Mutating a nanobody against a DUF503 domain-containing protein

How do you bind a surface where greasy side chains sit among charges, amides and backbone groups? A binder has to cover the hydrophobic parts while replacing the water it strips from the polar ones. That is the problem on this DUF503 domain-containing protein from Deferribacterales, at a site spanning a helix and neighbouring strands.

Target sequence: MTIGSVVFELDIDSAFSLKEKRRVLNSLKTRLKNKFNVAVAEVGEKDVWNRADLAIVTLADDRSFLDSQLQEIINFVDMFHEVVIMHINQEIF

Starting nanobody (VHH): QLQLVESGGGLVQAGGSMRLSCAASRNILNMLVGWHRQAPGKQRELVAKILLRGIEYADSVKGRFTISRDNTKNTVYLQMNSLKVEDTAVYYCAAYEFSTNEDYWGQGTQVTVSS

This is the structural model for those sequences.
């Protein structure tokens, strides 16, 4: 059993308020859970509405399959135009 | 292994323009690629970085420098406009591969801005 995590630092420049940031992030989290077998959470504390850290965790029996799933997750988040990936921190256990 | 080769540096007058290129030996699309610079007696500093659609600049170069890439050539560019004497430095291309946690650095290219 192999566990993979990816933390995205996201820019949400389209958000003009904390309410809009929440809407964008909730939409992204819902789409991720619908598309992938993952746990998704916001992590850390951010005082600004234009940034967020989003953690995603999944597991697989095979390291190669896990790597491909993490890549698909990255591509999916990149296609979600309301956010921009600014940094990726990836770990495998 | 990944090799990064910078080119395009040289001597330019203040107010002038210059474009640096960083050619990669393989695909760098999903890597964090950046330009760093080190002036004599100074610490190396980040100038600009690009990951997928995400772009960031140091405050000192915003509005003057533009990072871009050509995925068909595995090349990242730094367009430098309105150059100042304080932009004089060795410019390094760097890439971070998040799937392997490997950092790669080029040899650097000298940029000299004369008044």
């Amino acid at each position: 059993m192999t566990i993979g995590s990816v933390v995205f630092e996201l820019d949400i420049d389209s958000a003009f308020s904390l309410k809009e940031k929440r809407r964008v992030l909730n939409s992204l989290k819902t789409r991720l859970k619908n598309k992938f077998n993952v746990a998704v959470a916001e992590v850390g504390e951010k005082d600004v509405w234009n940034r967020a850290d989003l953690a995603i965790v999944t597991l697989a029996d095979d390291r190669s399959f896990l790597d491909s799933q993490l890549q698909e997750i990255i591509n999916f988040v990149d296609m979600f135009h309301e956010v921009v990936i600014m940094h990726i921190n990836q770990e495998i256990f | 292994q990944l090799q990064l080769v910078e080119s395009g540096g040289g001597l330019v007058q203040a107010g002038g323009s210059m474009r640096l290129s960083c050619a990669a030996s393989r695909n760098i699309l999903n890597m964090l690629v950046g330009w760093h610079r080190q002036a004599p007696g100074k610490q190396r500093e980040l100038v600009a970085k690009i990951l997928l659609r995400g772009i960031e600049y140091a405050d000192s170069v915003k509005g003057r420098f533009t990072i871009s890439r050509d995925n068909t050539k595995n090349t990242v560019y730094l367009q430098m406009n309105s150059l100042k004497v304080e932009d004089t430095a060795v410019y390094y291309c760097a890439a971070y591969e998040f799937s392997t946690n490997e950092d790669y650095w080029g040899q650097g290219t000298q940029v000299t801005v004369s008044s």

Numbering is sequential along each chain, with no antibody scheme. At the start, the binder's CDR2 places L51 against target H87 and I88, L52 and R53 against target D78, and E56 against target R51 and M86. In CDR3, F98 rests on target I74 and I88.

All structures and binding effects here are computed, not measured. Each step mutates the baseline, meaning the best design so far.

Step 1. In the N30Y variant, predicted recognition of the target is better. In CDR1, N30 only grazes target Q71, whereas tyrosine lies against Q71, I74 and N75 and hydrogen-bonds to N75. A long ring with a polar tip plausibly suits this partly greasy, partly amide stretch of helix. N30Y joins the baseline.

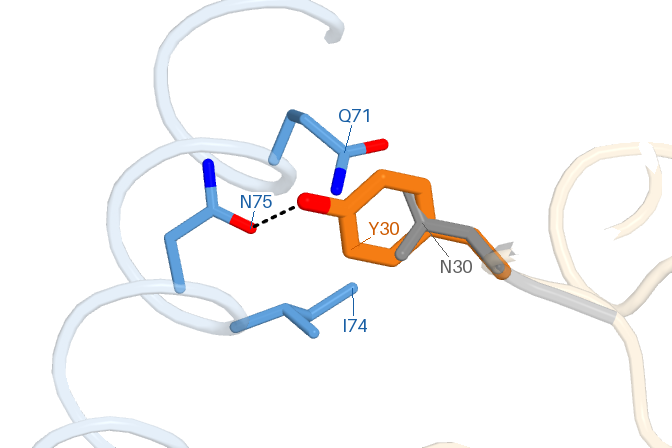
N30Y, with the old side chain gray, the new one orange, and target Q71, I74 and N75 blue. Dashes in these pictures mark polar contacts in a single prediction; a bond that most other predictions lack is treated as absent in the text.

Step 2. Within the binder, F98Q with S99Q sharply decreases predicted affinity. In the baseline's CDR3, F98 contacts target I88 and S99 brushes target R63 and Q90. The variant cannot be placed reliably. Losing hydrophobic cover on I88 may matter, but the mutations are not tested separately.

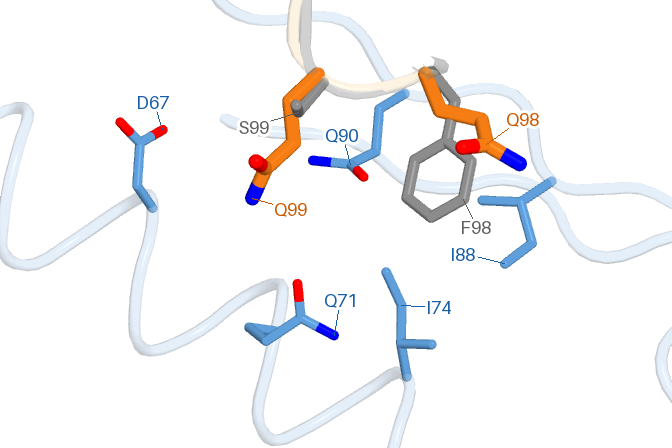
F98Q and S99Q near target Q71, I74, I88 and Q90.

Step 3. I'd call Y30T with G54Y a heavy loser for predicted binding. Threonine is probably too short for Y30's helix contacts, while tyrosine adds bulk where CDR2's G54 skims target V84, I85 and M86. No dependable pose emerges, and either mutation could be responsible.

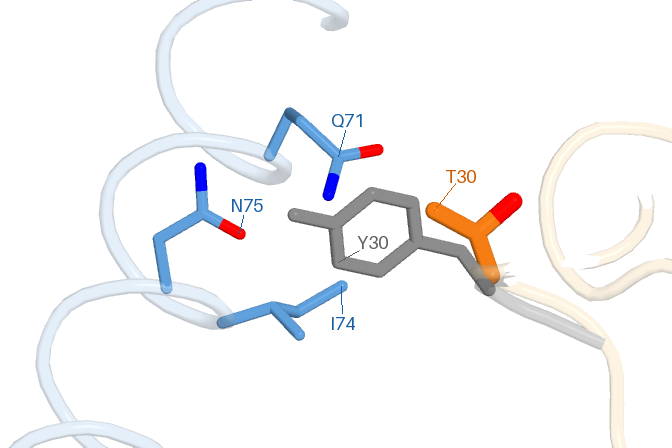
Y30T overlaid on the earlier pose, with target Q71, I74 and N75.

Step 4. Introducing E56M is expected to lower binding greatly. E56 forms a salt bridge with target R51 and leans on target M86, while the variant has no convincing pose. Methionine could offer packing but no charge, which suggests the salt bridge matters.

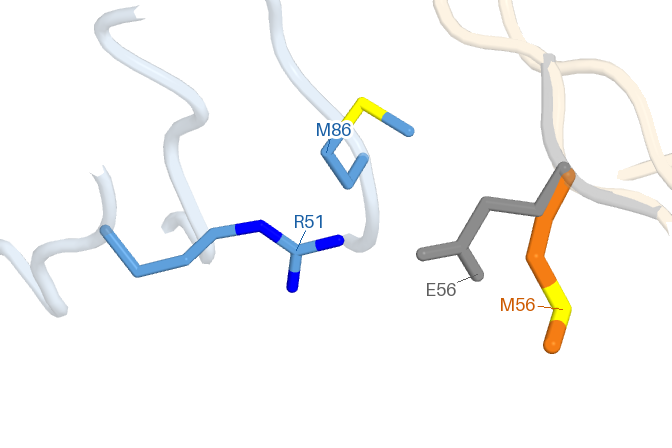
E56M overlaid on the earlier pose, with target R51 and M86.

Step 5. In the K49R, R53Y variant, the modelled bond with the target is far weaker than in the baseline. CDR2's K49 hardly reaches target M86 and H87. R53, however, salt-bridges to target D78, hydrogen-bonds to the backbone of D78 and V83, and touches H81 and V84. Tyrosine cannot reproduce that network, so I suspect R53Y, though it is not isolated and the variant's placement is uncertain.

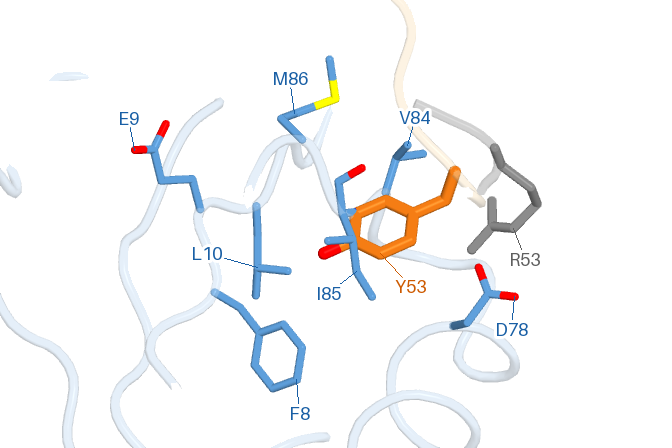
R53Y overlaid on the earlier pose, with target D78, V84, I85 and M86.

Step 6. Provided L52I is present, the binder's hold is predicted to loosen drastically. L52 rests against target D78, and its isomer yields no trustworthy complex. Branching closer to the backbone may disturb the loop's fit, but the contacts alone don't explain so large a loss.

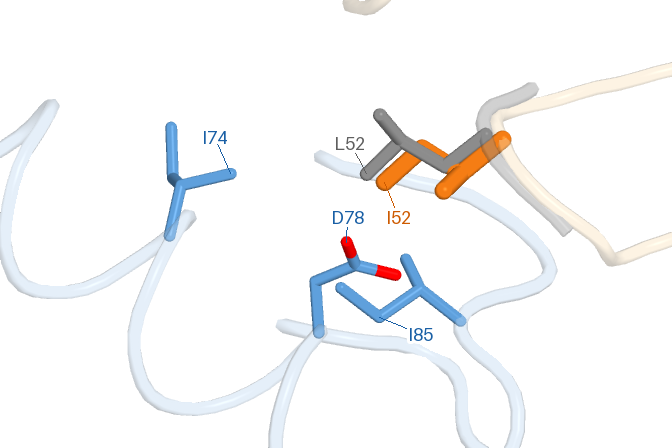
L52I near target I74, D78 and I85.

Step 7. In the F98M variant, computed recognition is poorer. Both side chains contact target I88, so the partner is unchanged. Perhaps a rigid ring covers it better than a flexible chain.

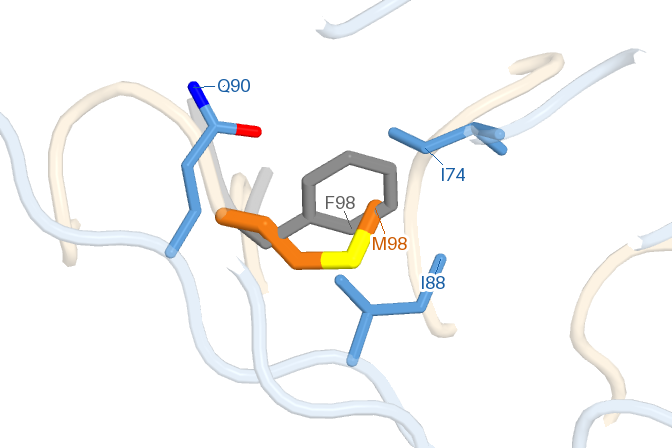
F98M near target I74, I88 and Q90.

Step 8. Within the binder, L52Y with G54L greatly decreases predicted affinity. Both enlarge CDR2 residues, one against target D78 and the other beside target V84 to M86. Crowding is a reasonable guess, with no reliable pose to confirm it.

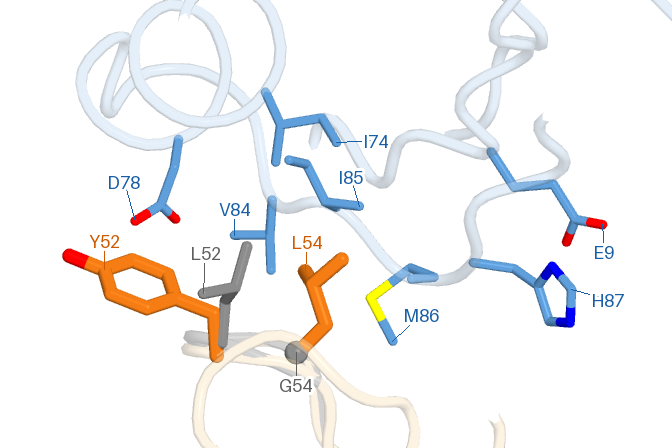
L52Y and G54L overlaid on the earlier pose, with target D78, V84, I85 and M86.

Step 9. I'd call G54R a major loser for modelled binding. Glycine only skirts target V84 to M86, yet replacing it alone leaves no credible pose. The loop may need its small size or backbone freedom, which would also fit steps 3 and 8.

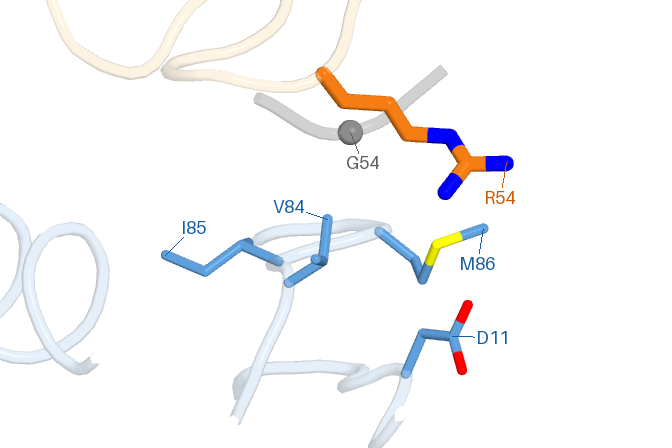
G54R near target D11, V84, I85 and M86.

Step 10. Introducing R53M and I55W is predicted to lower binding steeply. Methionine lacks the charge and donors that R53 offers target D78 and V83, and tryptophan adds bulk where CDR2's I55 grazes target M86. The binding mode is unresolved, and either could contribute.

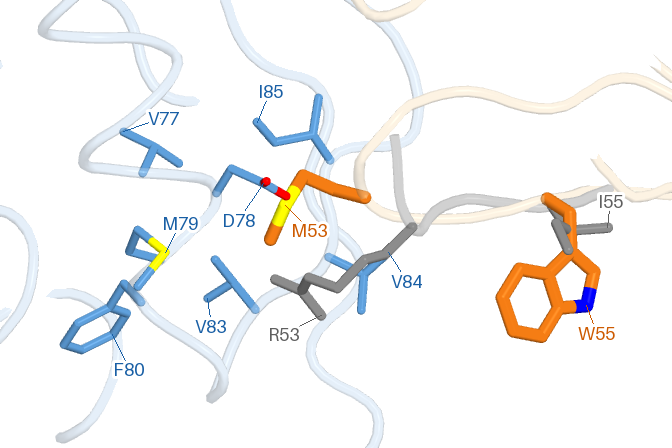
R53M and I55W overlaid on the earlier pose, with target D78, V83, V84 and I85.

Step 11. In the F98H, N101H variant, the computed bond with the target is stronger than in the baseline. F98 contacts target I88, while H98 also reaches I74 and Q90. Further along CDR3, N101 scarcely meets target Q90, but H101 hydrogen-bonds to its backbone. Binder Y30 loses its packing against target N75 but keeps the hydrogen bond. Compact polar rings seem to suit this mixed patch, though the credit belongs to the pair. Both join the baseline.

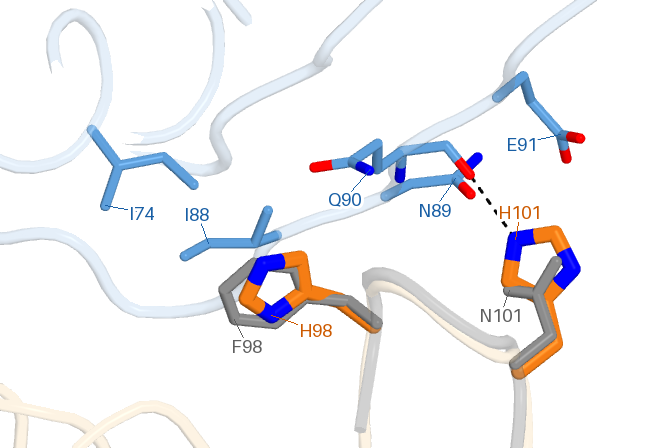
F98H and N101H near target I74, I88, N89, Q90 and E91.

Step 12. Provided Y30T and H98F are present, the predicted hold loosens. T30 merely brushes target Q71, giving up the I74 contact and the N75 hydrogen bond. F98 keeps target I88 and gains H87, but loses I74 and Q90. Reduced coverage of the helix from both positions is a likely cause.

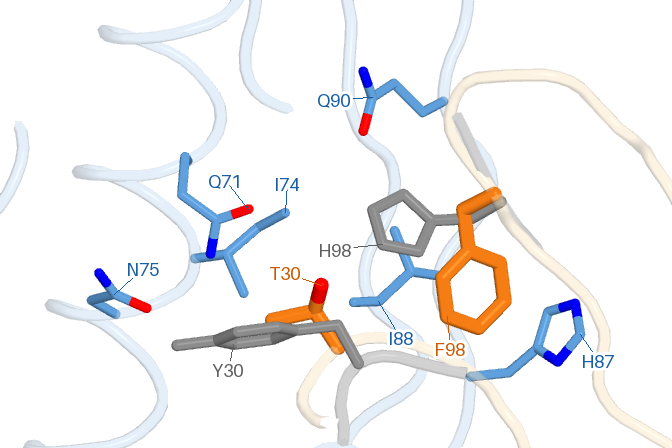
Y30T and H98F near target Q71, I74, N75, H87, I88 and Q90.

Step 13. In the K49L, L52M variant, predicted recognition is much poorer. K49 has no persistent target contact in this baseline, while L52 sits against target D78. The variant has no well-defined pose. Step 6 makes L52M a suspect, but K49 could support the loop indirectly.

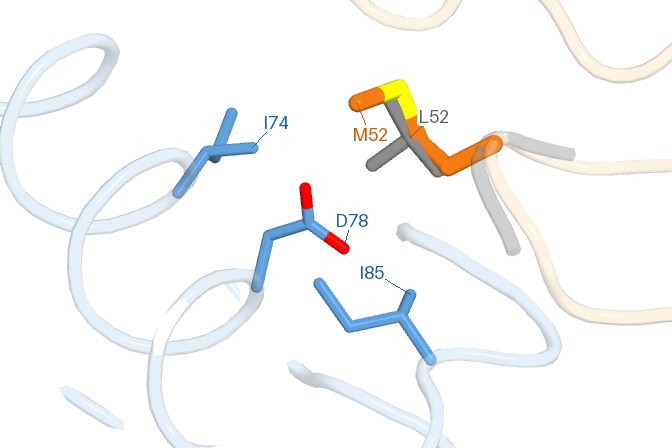
L52M overlaid on the earlier pose, with target I74, D78 and I85.

Step 14. Within the binder, Y96F leaves predicted affinity about the same. Either ring at this CDR3 position makes only glancing contact with target H87 and I88, so the hydroxyl appears to add little. The baseline keeps Y96.

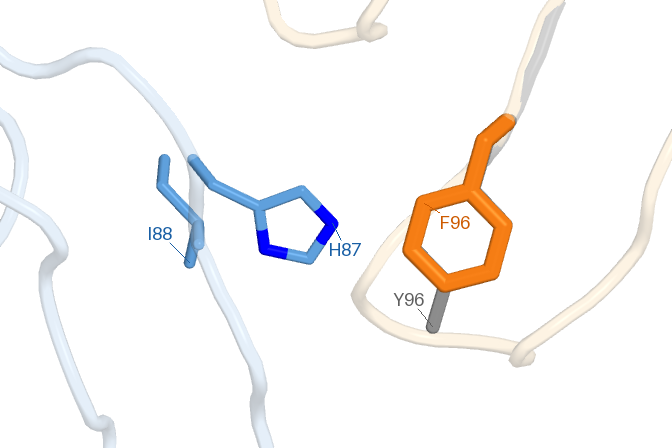
Y96F near target H87 and I88.

Step 15. I'd call L51Q a severe loser for predicted binding. L51 nestles against target H87 and I88, and the glutamine variant cannot be positioned with confidence. Burying an amide here probably costs hydration without adequate hydrogen bonds in return.

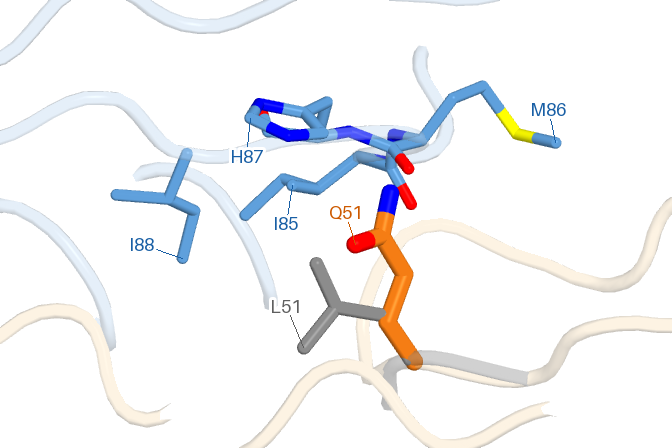
L51Q overlaid on the earlier pose, with target I85, M86, H87 and I88.

Step 16. Introducing L51W and H98E is expected to lower binding sharply. Tryptophan may overfill leucine's place on target H87 and I88, while glutamate brings a charge to where H98 meets target I74, I88 and Q90. Without a reliable pose, both explanations remain guesses.

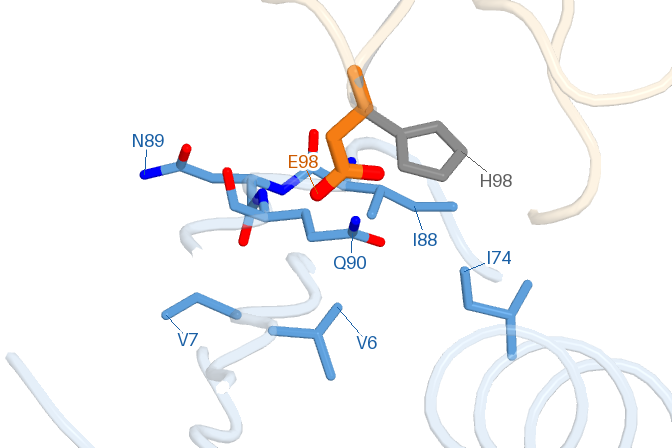
H98E overlaid on the earlier pose, with target I74, I88, N89 and Q90.

Step 17. In the H98Y variant, the modelled bond with the target is weaker than in the baseline. Tyrosine meets target I74, I88 and Q90 just as histidine does, so the contacts don't explain the drop. The larger ring may fit less comfortably, and H98 stays.

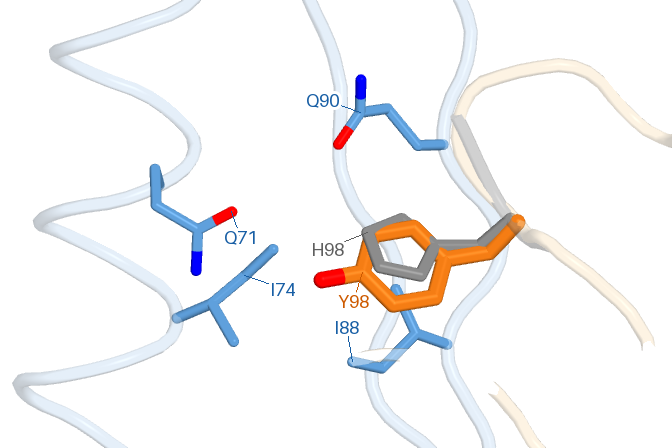
H98Y near target Q71, I74, I88 and Q90.

The best design is the one from step 11, carrying N30Y, F98H and N101H. It is predicted to bind far better than the start, with moderate confidence in the modelled interface.

Final sequence: QLQLVESGGGLVQAGGSMRLSCAASRNILYMLVGWHRQAPGKQRELVAKILLRGIEYADSVKGRFTISRDNTKNTVYLQMNSLKVEDTAVYYCAAYEHSTHEDYWGQGTQVTVSS

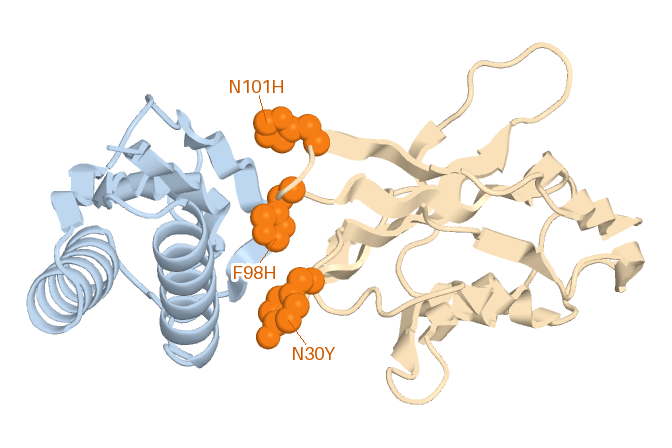
The final complex, with the target pale blue, the binder pale orange, and side chains that differ from the start as orange spheres.

So what does this target want? In the binder's CDR2, the predictions favor leucine at 51 against target H87 and I88, leucine at 52 against target D78, and glycine at 54. They also favor complementary charges, with binder R53 engaging target D78 and nearby backbone, and binder E56 pairing with target R51. The case for R53 rests on its contacts and on double mutants.

Around that core, they favor tyrosine at 30 to reach the target helix, and histidines at 98 and 101 together, covering target I74 and I88 and hydrogen-bonding to the Q90 backbone. They argue against removing either charge, adding bulk at 54, putting an amide at 51, or placing methionine or tyrosine at 98. Even a conservative swap at 52 carries a large predicted cost.